Engineer: The binder covers a patch of loops and a short helical stretch on a serine/threonine kinase from Cyanobacteriota.

The target is: MSEVELSSAFGADYTLLRDLLAAGKWKEADDETRLVMLKVADRESIGWLNEDSIKELPCTDLRTIDQLWVTYSQGRFGFSVQKRIYDEVGRDWETMGDRVGWRSGKKWLSLSSLTYNIDAPIGHLPGSGVWVTSLVWGLWSKSAENFYSRVEICKL

The starting binder is: QLSIRELAQRLIQLLVEYRNGDVSAESVLQLAYQVLAALDESGADNPEFREIRRFVREAMTLVREEQQ

Structure prediction before any mutation:
């Protein structure tokens, strides 16, 4: 298994996220992803990202997070995987939710109702990491467009 | 007693629960009004509070539109 380099533009420590992913603690890894994204955006006290902070997310950190998820999920999870699916479905947010398993029966699943194991649909995780990329994650397609545009800019 | 930031953070969590079908639109709107009232009572006009107010109003608009 290739070793993932834990690089950060601002000195964030990714060892906890790596250890959680290596241990298969998917829910905890999703929570840690949310927290580290807020940390690298300097928005921990506020608790969400706005449009400007999404557009300024450091590419180094996004890449580190993505490579950890991709590596420890054997290619099934990660922002890069989600971006490819988002493009494949024509950037339709509801179809994206259906494809990655964030929706069931035309309803968005609660975070507690997501599937936190390796058998989840491709692209399913990180789930809660994406929700902090906007003031209202998962409710409005504009926030998803902003986030996945940043993923594309960073060439993930 | 929750600060304005803590109220806004709680609203974000409630919106996730609303989108997931776990709470009513009315519950979301009631908390949104509570955040706006706290902002008005503070009397402060700083960039962070303006961002929170904008967020709250956008959330209320989207929730109301979904109810129509």
């Amino acid at each position: 298994m290739s070793e993932v380099e834990l690089s950060s533009a601002f000195g964030a420590d990714y060892t906890l996220l790596r250890d959680l992913l290596a241990a298969g603690k998917w829910k905890e890894a999703d929570d840690e992803t949310r927290l580290v994204m807020l940390k690298v955006a300097d928005r921990e006290s506020i608790g969400w990202l706005n449009e400007d902070s999404i557009k300024e997310l450091p590419c180094t950190d996004l890449r580190t997070i993505d490579q950890l998820w991709v590596t420890y999920s054997q290619g099934r999870f990660g922002f890069s995987v989600q971006k490819r699916i988002y493009d494949e479905v024509g950037r339709d947010w509801e179809t994206m939710g259906d494809r990655v398993g964030w929706r069931s029966g035309k309803k968005w699943l609660s975070l507690s109702s997501l599937t936190y194991n390796i058998d989840a649909p491709i692209g399913h995780l990180p789930g809660s990491g994406v929700w902090v990329t906007s003031l209202v994650w998962g409710l409005w397609s504009k926030s998803a467009e902003n986030f996945y545009s940043r993923v594309e800019i960073c060439k993930l | 007693q929750l600060s304005i930031r803590e109220l806004a953070q709680r609203l974000i969590q409630l919106l996730v629960e609303y989108r997931n079908g776990d709470v009513s639109a009315e519950s979301v709107l009631q908390l949104a009004y509570q955040v706006l009232a706290a902002l008005d009572e503070s009397g402060a006009d700083n960039p962070e509070f303006r961002e929170i107010r904008r967020f709250v109003r956008e959330a209320m608009t989207l929730v109301r539109e979904e109810q129509q």

How do they meet?

Analyst: Binder helices 1 and 3 lie against the target's R43 to N50 loop, its loop around W108, and the stretch from V136 to W140. Every structure and outcome here comes from computation, and none has been checked by experiment.

Engineer: Take D22T/E51W. The binder's D22, in a loop, has no lasting contact, while E51 in helix 3 forms a salt bridge with target R43 and a hydrogen bond to N50. Do these replacements weaken the interaction?

Analyst: Yes, they are predicted to, and the binder has no reliable placement. Tryptophan cannot supply the charge that pairs with R43, a plausible cause, though D22T may contribute.

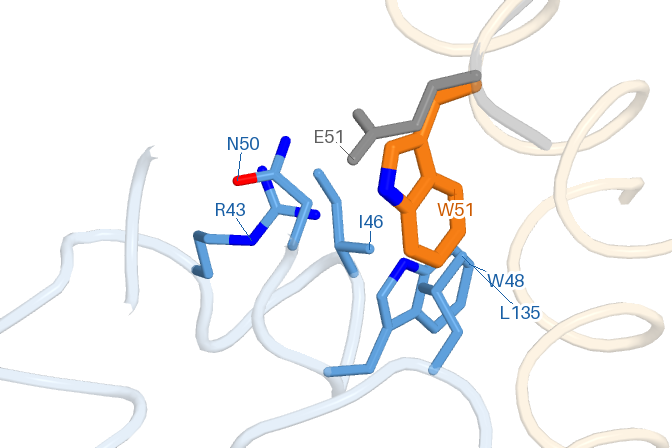
E51W is overlaid on the earlier pose near target R43 and N50, with the old side chain gray, the new one orange and target residues blue. These views use one predicted model apiece and draw its polar contacts as dashes; the text counts only contacts that most of the models share.

Engineer: In I12N/L62F, helix 1's I12 starts against target W48, and helix 3's L62 against W140. Is this candidate worth synthesizing for tighter binding?

Analyst: Probably not; predicted binding looks unchanged. The binder shifts, N12 meets target L135, and F62 finds no steady partner. The new placement may offset the lost hydrophobic contacts.

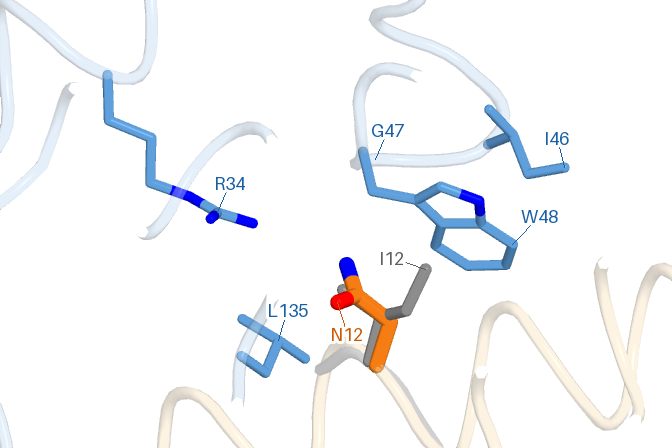
I12N is shown near target W48 and L135, with the old binder overlaid on the new pose.

Engineer: N20L/I52L alters binder N20, which rests on target S110, and I52, which rests on W48. Does it bind more tightly or more loosely?

Analyst: More loosely, in the prediction, with no dependable pose. Leucine branches differently from isoleucine and may fit W48 poorly, but the two effects cannot be separated.

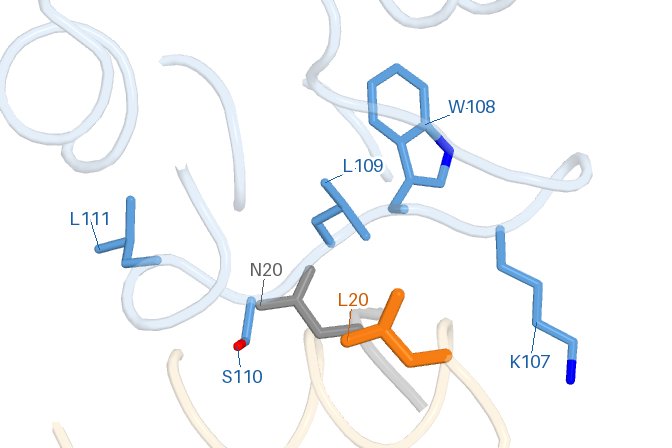
N20L is shown beside target W108, S110 and L111.

Engineer: What is the outcome of A8V/E48H? The binder's A8 lies against target W48, and its E48 against I46.

Analyst: No meaningful change is predicted. The pose moves: V8 only grazes W48, and H48 stays on I46. Binder F55 gains W48, perhaps compensating as I12 leaves W48, L15 leaves V136, and Q9 loses its hydrogen bond to I46's backbone.

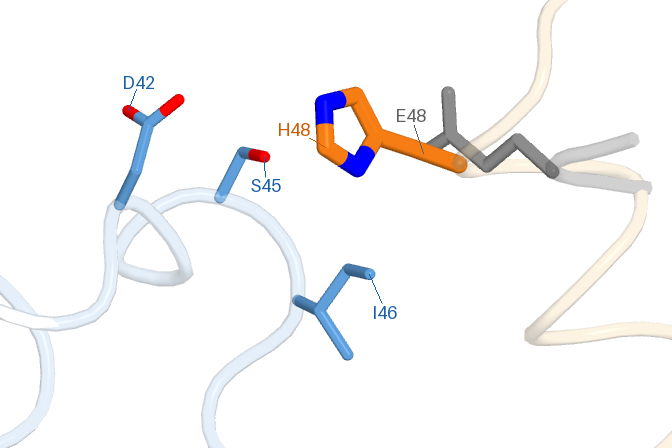
E48H is shown near target D42, S45 and I46.

Engineer: Would you keep or drop N20A, which shortens the helix 1 side chain touching target S110?

Analyst: Keep it; predicted binding improves greatly, and this becomes the working design. A20 still touches S110, so the contacts don't explain the gain. Alanine favors helices more than asparagine does, which may help here.

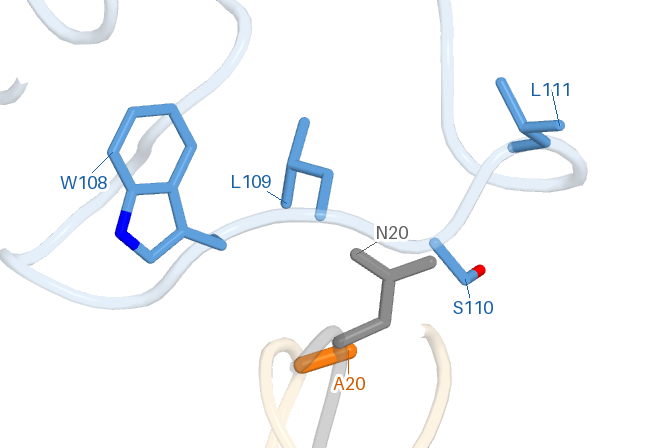
N20A is shown beside target W108, S110 and L111.

Engineer: In the working design, F55 leans on target L135, and E58, also in helix 3, has no regular partner. Does F55S/E58W weaken the interaction?

Analyst: Yes, the model has it weakening. S55 just brushes target W137, while W58 reaches G138 and K142. Those additions may not make up for losing phenylalanine's broad nonpolar face.

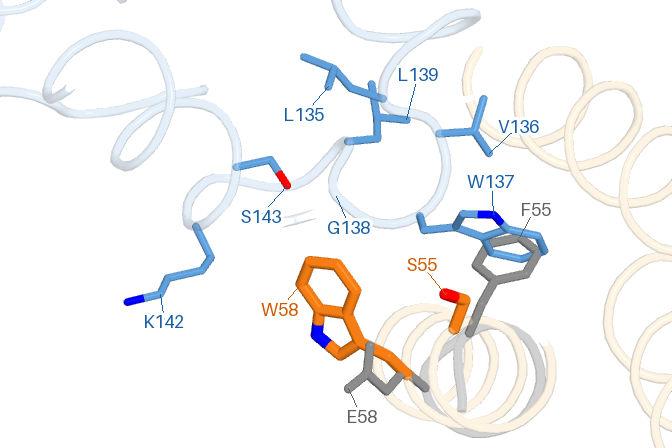
F55S and E58W are shown near target L135, W137, G138 and K142.

Engineer: A8I/E58V changes the alanine against target W48 and that same free glutamate. Is it worth making?

Analyst: No, it is expected to bind far worse, and its placement is uncertain. Isoleucine could crowd W48, and valine suits a helix less well than glutamate; either could be responsible.

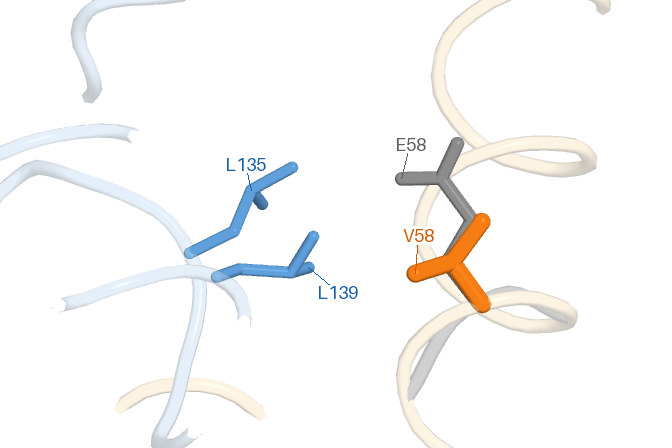
E58V is overlaid on the earlier pose near target L135 and L139.

Engineer: With I12M/E48D, the binder's I12 starts on target W48 and its E48 on I46. Tighter or looser than the working design?

Analyst: Tighter, by prediction, so both are carried forward. M12 spans target W48 and L135, while D48 only skims S45 and I46. Binder Q9 gains packing with I46 and G47, and E51 with I46, although R5 loses I46. Flexible methionine may fill the hydrophobic space better, but the credit belongs to the pair.

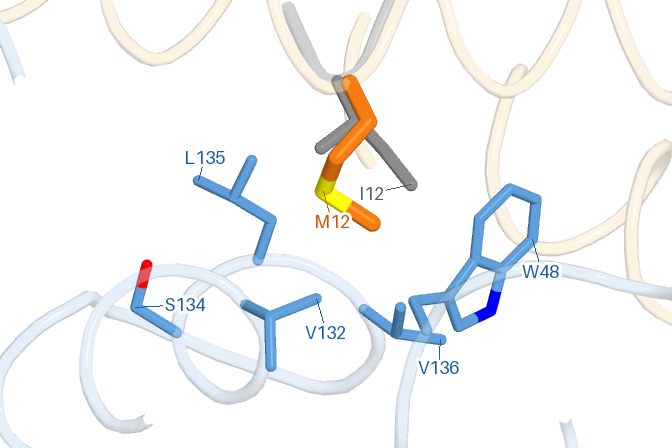
I12M is shown among target W48, L135 and V136.

Engineer: What comes of L15S/D22L? Binder L15 lightly touches target L135 and W140, and D22 grazes S110.

Analyst: A large predicted reduction. Neither new residue holds a target contact, and binder A20 loses S110. L15 may support the binder's own helix packing, or leucine may suit the loop poorly; such light contacts hardly explain the size of the loss.

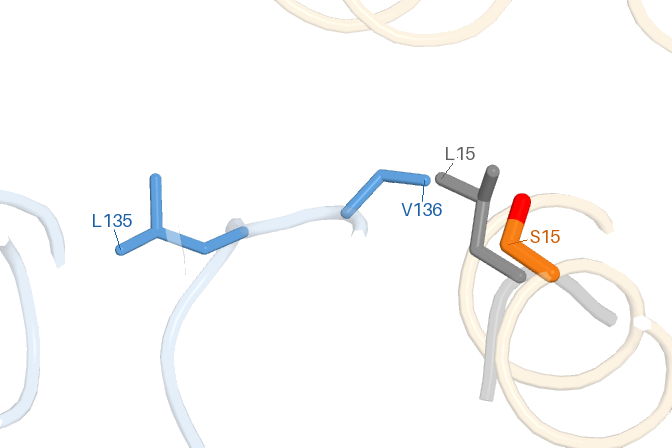
L15S is shown near target L135 and V136.

Engineer: The binder's I52 now sits against both I46 and W48 of the target. Keep or drop I52V?

Analyst: Drop it; modelled binding suffers badly. V52 retains W48 but loses I46, and binder Q9 loses its hydrogen bond to S45's backbone and its packing with I46 and G47. One missing carbon seems to unsettle how both helices meet this loop.

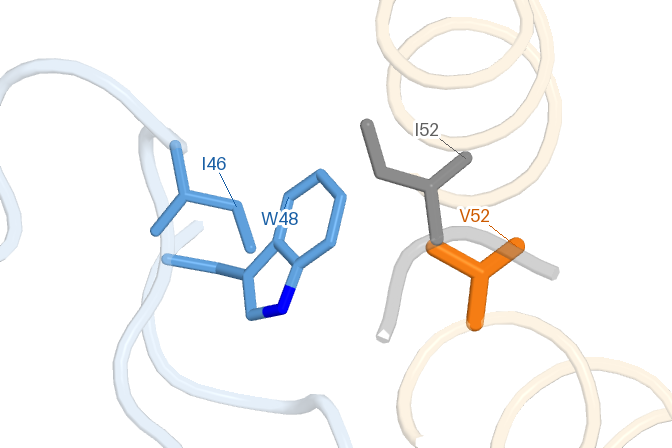
I52V is shown beside target I46 and W48.

Engineer: Does M12Q, at the methionine bridging target W48 and L135, weaken the interaction?

Analyst: Yes, a weaker interaction is predicted. Q12 keeps W48 but loses L135. Glutamine has similar length, so its polar amide probably suits this greasy spot less well in this pose.

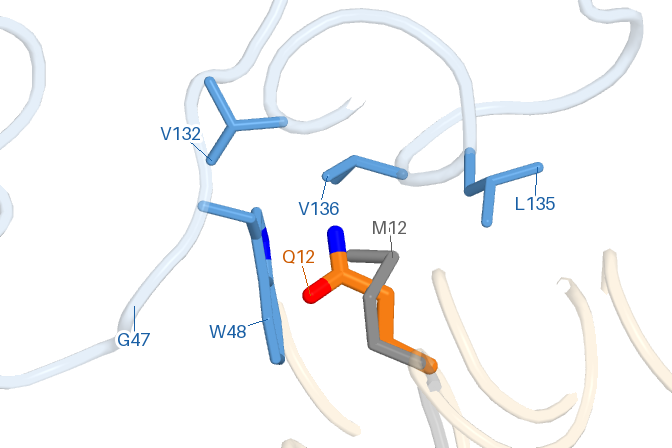
M12Q is shown among target W48, L135 and V136.

Engineer: Binder L62 now makes only slight contact with target L139. Is L62Q worth synthesizing?

Analyst: No, its computed binding is worse. Q62 rests against target W140 and hydrogen bonds to it, so the contacts don't account for the decline. An added hydrogen bond does not guarantee a gain, since polar groups must shed water to form one.

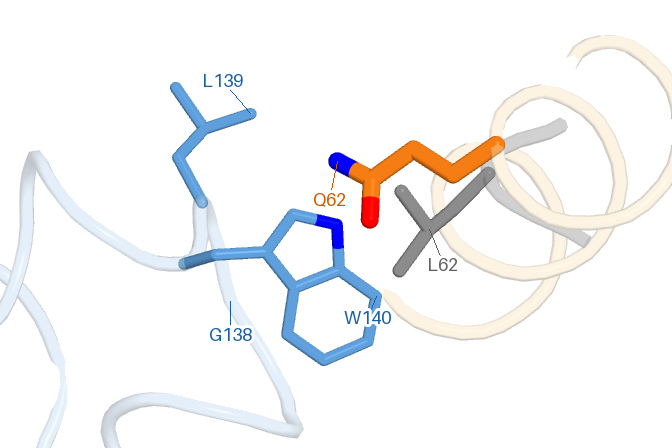
L62Q is shown near target L139 and W140.

Engineer: For R5K/R54Y, binder R5 both touches and hydrogen bonds to target S45, while R54 brushes W137. Tighter or looser?

Analyst: Looser, according to the model. K5 keeps the hydrogen bond without the packing, and Y54 settles against W137. Meanwhile binder Q9 loses G47 and I52 loses I46, suggesting a poorer fit on that loop which the aromatic contact cannot offset.

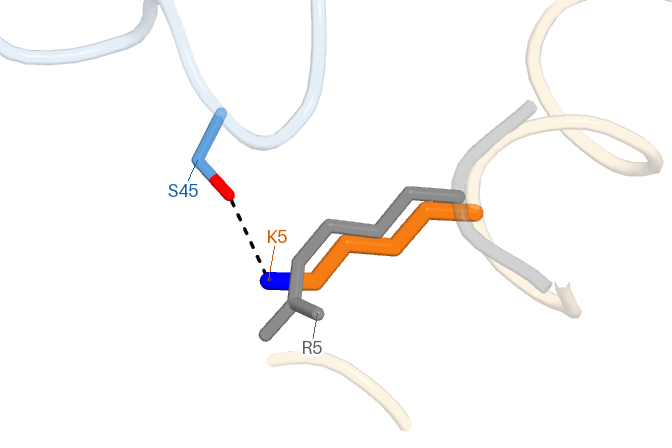
R5K is shown beside target S45.

Engineer: What is the outcome of I52W, at the isoleucine contacting target I46 and W48?

Analyst: A steep predicted reduction. W52 touches both, but binder Q9 loses its hydrogen bonds to the backbone of S45 and I46, along with its I46 packing. The bulky ring may push helix 1 off the loop. Together with I52V, this suggests a closely sized space.

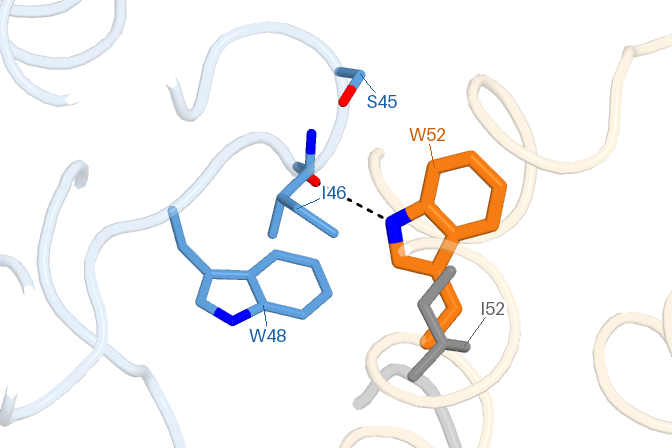
I52W is shown beside target S45, I46 and W48.

Engineer: Binder R19 lies against target W108 and W140. E51 pairs with R43, touches I46, and hydrogen bonds to W48 and N50. Keep or drop R19M/E51W?

Analyst: Drop it; predicted binding falls sharply, and no trustworthy pose emerges. Both candidates containing E51W fare badly, pointing to the glutamate's polar network. Neither isolates it, though, and losing arginine's positive charge beside aromatic rings could also matter.

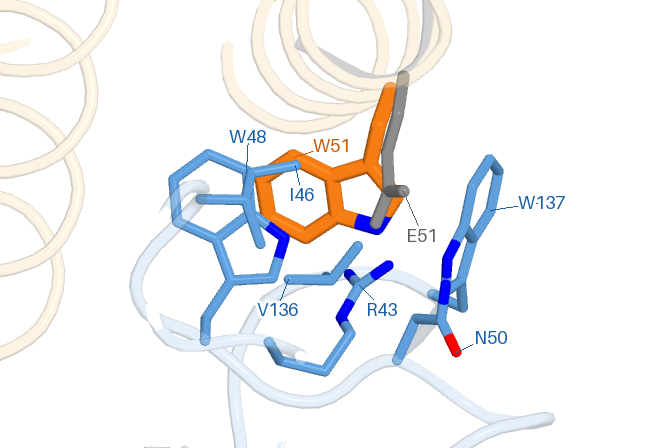
E51W is overlaid on the earlier pose near target R43, W48 and N50.

Engineer: The binder's E58 now rests on target W137. Does E58D weaken the interaction?

Analyst: No, it is essentially unaffected in the prediction, and the working design stays. D58 keeps the charge and merely grazes target V136, so the W137 contact appears dispensable.

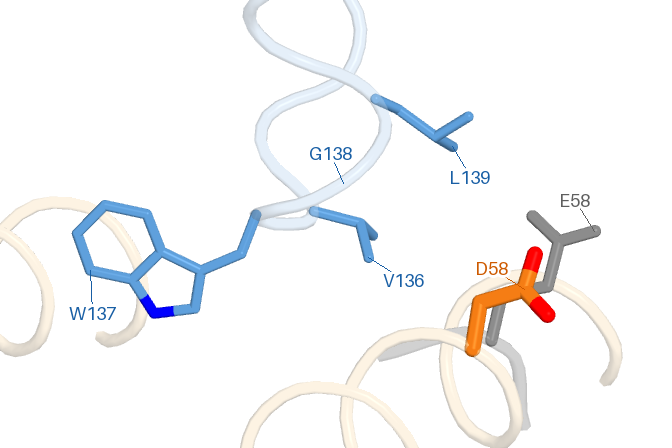
E58D is shown near target V136 and W137.

Engineer: Is A8E/E58V worth making? Binder A8 sits against target W48, and E58 against W137.

Analyst: No, it is predicted to bind much worse, without a credible placement. A larger, charged residue may fit poorly against W48. However, this candidate shares E58V with the one containing A8I, so position 8 cannot take the blame alone.

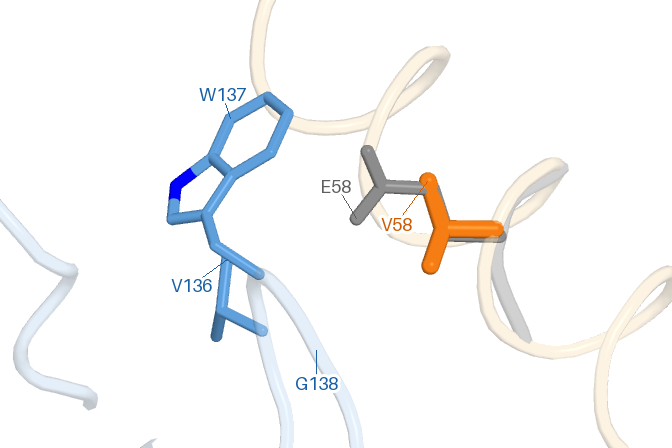
E58V is overlaid on the earlier pose near target V136, W137 and G138.

Engineer: In Q9H/A20N, binder Q9 hydrogen bonds to the backbone of target S45 and I46 and touches I46 and G47, while A20 touches S110. Tighter or looser?

Analyst: Tighter, as modelled, and it becomes the working design. H9 keeps the I46 backbone bond and lies against G47 and W48. N20 now touches target K107 and hydrogen bonds to W108's backbone. Binder D22 gains a salt bridge with K107, R5 a bond to S45's backbone, and D48 a bond to S45, while R19 loses W108. Asparagine returns with different partners than it first had, so its value probably depends on its surroundings, though neither replacement is isolated.

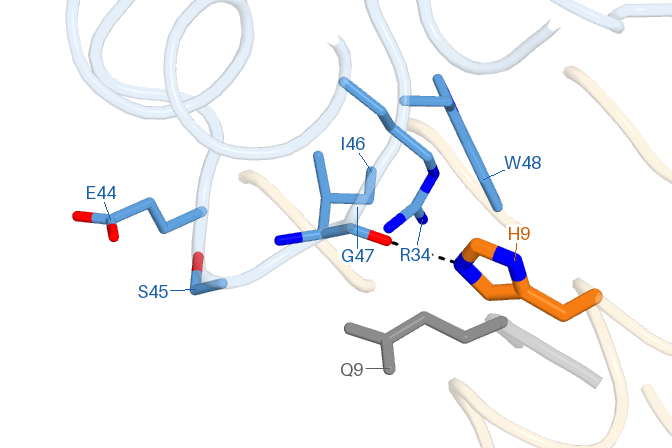
Q9H is shown beside target S45, I46, G47 and W48.

Engineer: Which design is best overall?

Analyst: That one, predicted to bind far better than the start, with a confidently modelled interface. It carries Q9H/I12M/E48D, with position 20 back at asparagine.

Its sequence is: QLSIRELAHRLMQLLVEYRNGDVSAESVLQLAYQVLAALDESGADNPDFREIRRFVREAMTLVREEQQ

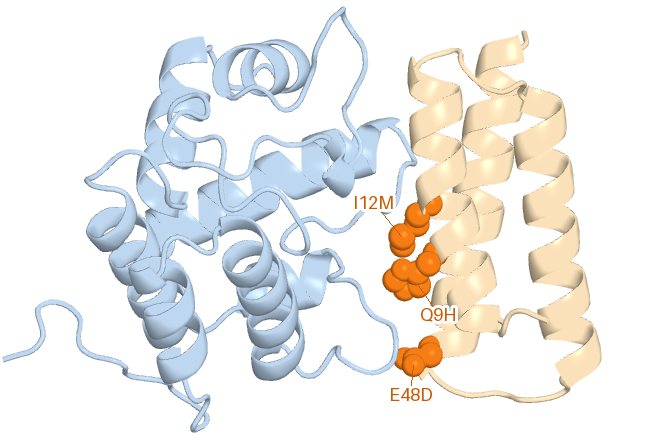
The final complex has the target pale blue, the binder pale orange, and side chains differing from the start as orange spheres.

Engineer: What does this target want from a binder?

Analyst: The predictions favor a close fit around target W48, supplied by the binder's small A8, ring-bearing H9, flexible nonpolar M12 and isoleucine at 52. Polar partners surround that core: binder R5 and D48 bond to S45, H9 to I46's backbone, and acidic E51 to R43, W48 and N50. Further along, binder N20 and D22 engage target W108 and K107, while R19 and L62 cover W140 and W137.

The clearest things to avoid are shrinking or enlarging I52 and putting glutamine at 12 or 62, each of which lowers predicted binding on its own. Paired replacements also argue, less firmly, against tryptophan at 51, serine at 15 or 55, valine at 58, and isoleucine or glutamate at 8. Above all, the predictions favor side chains that leave the binder's hold on the target's S45 to W48 segment intact.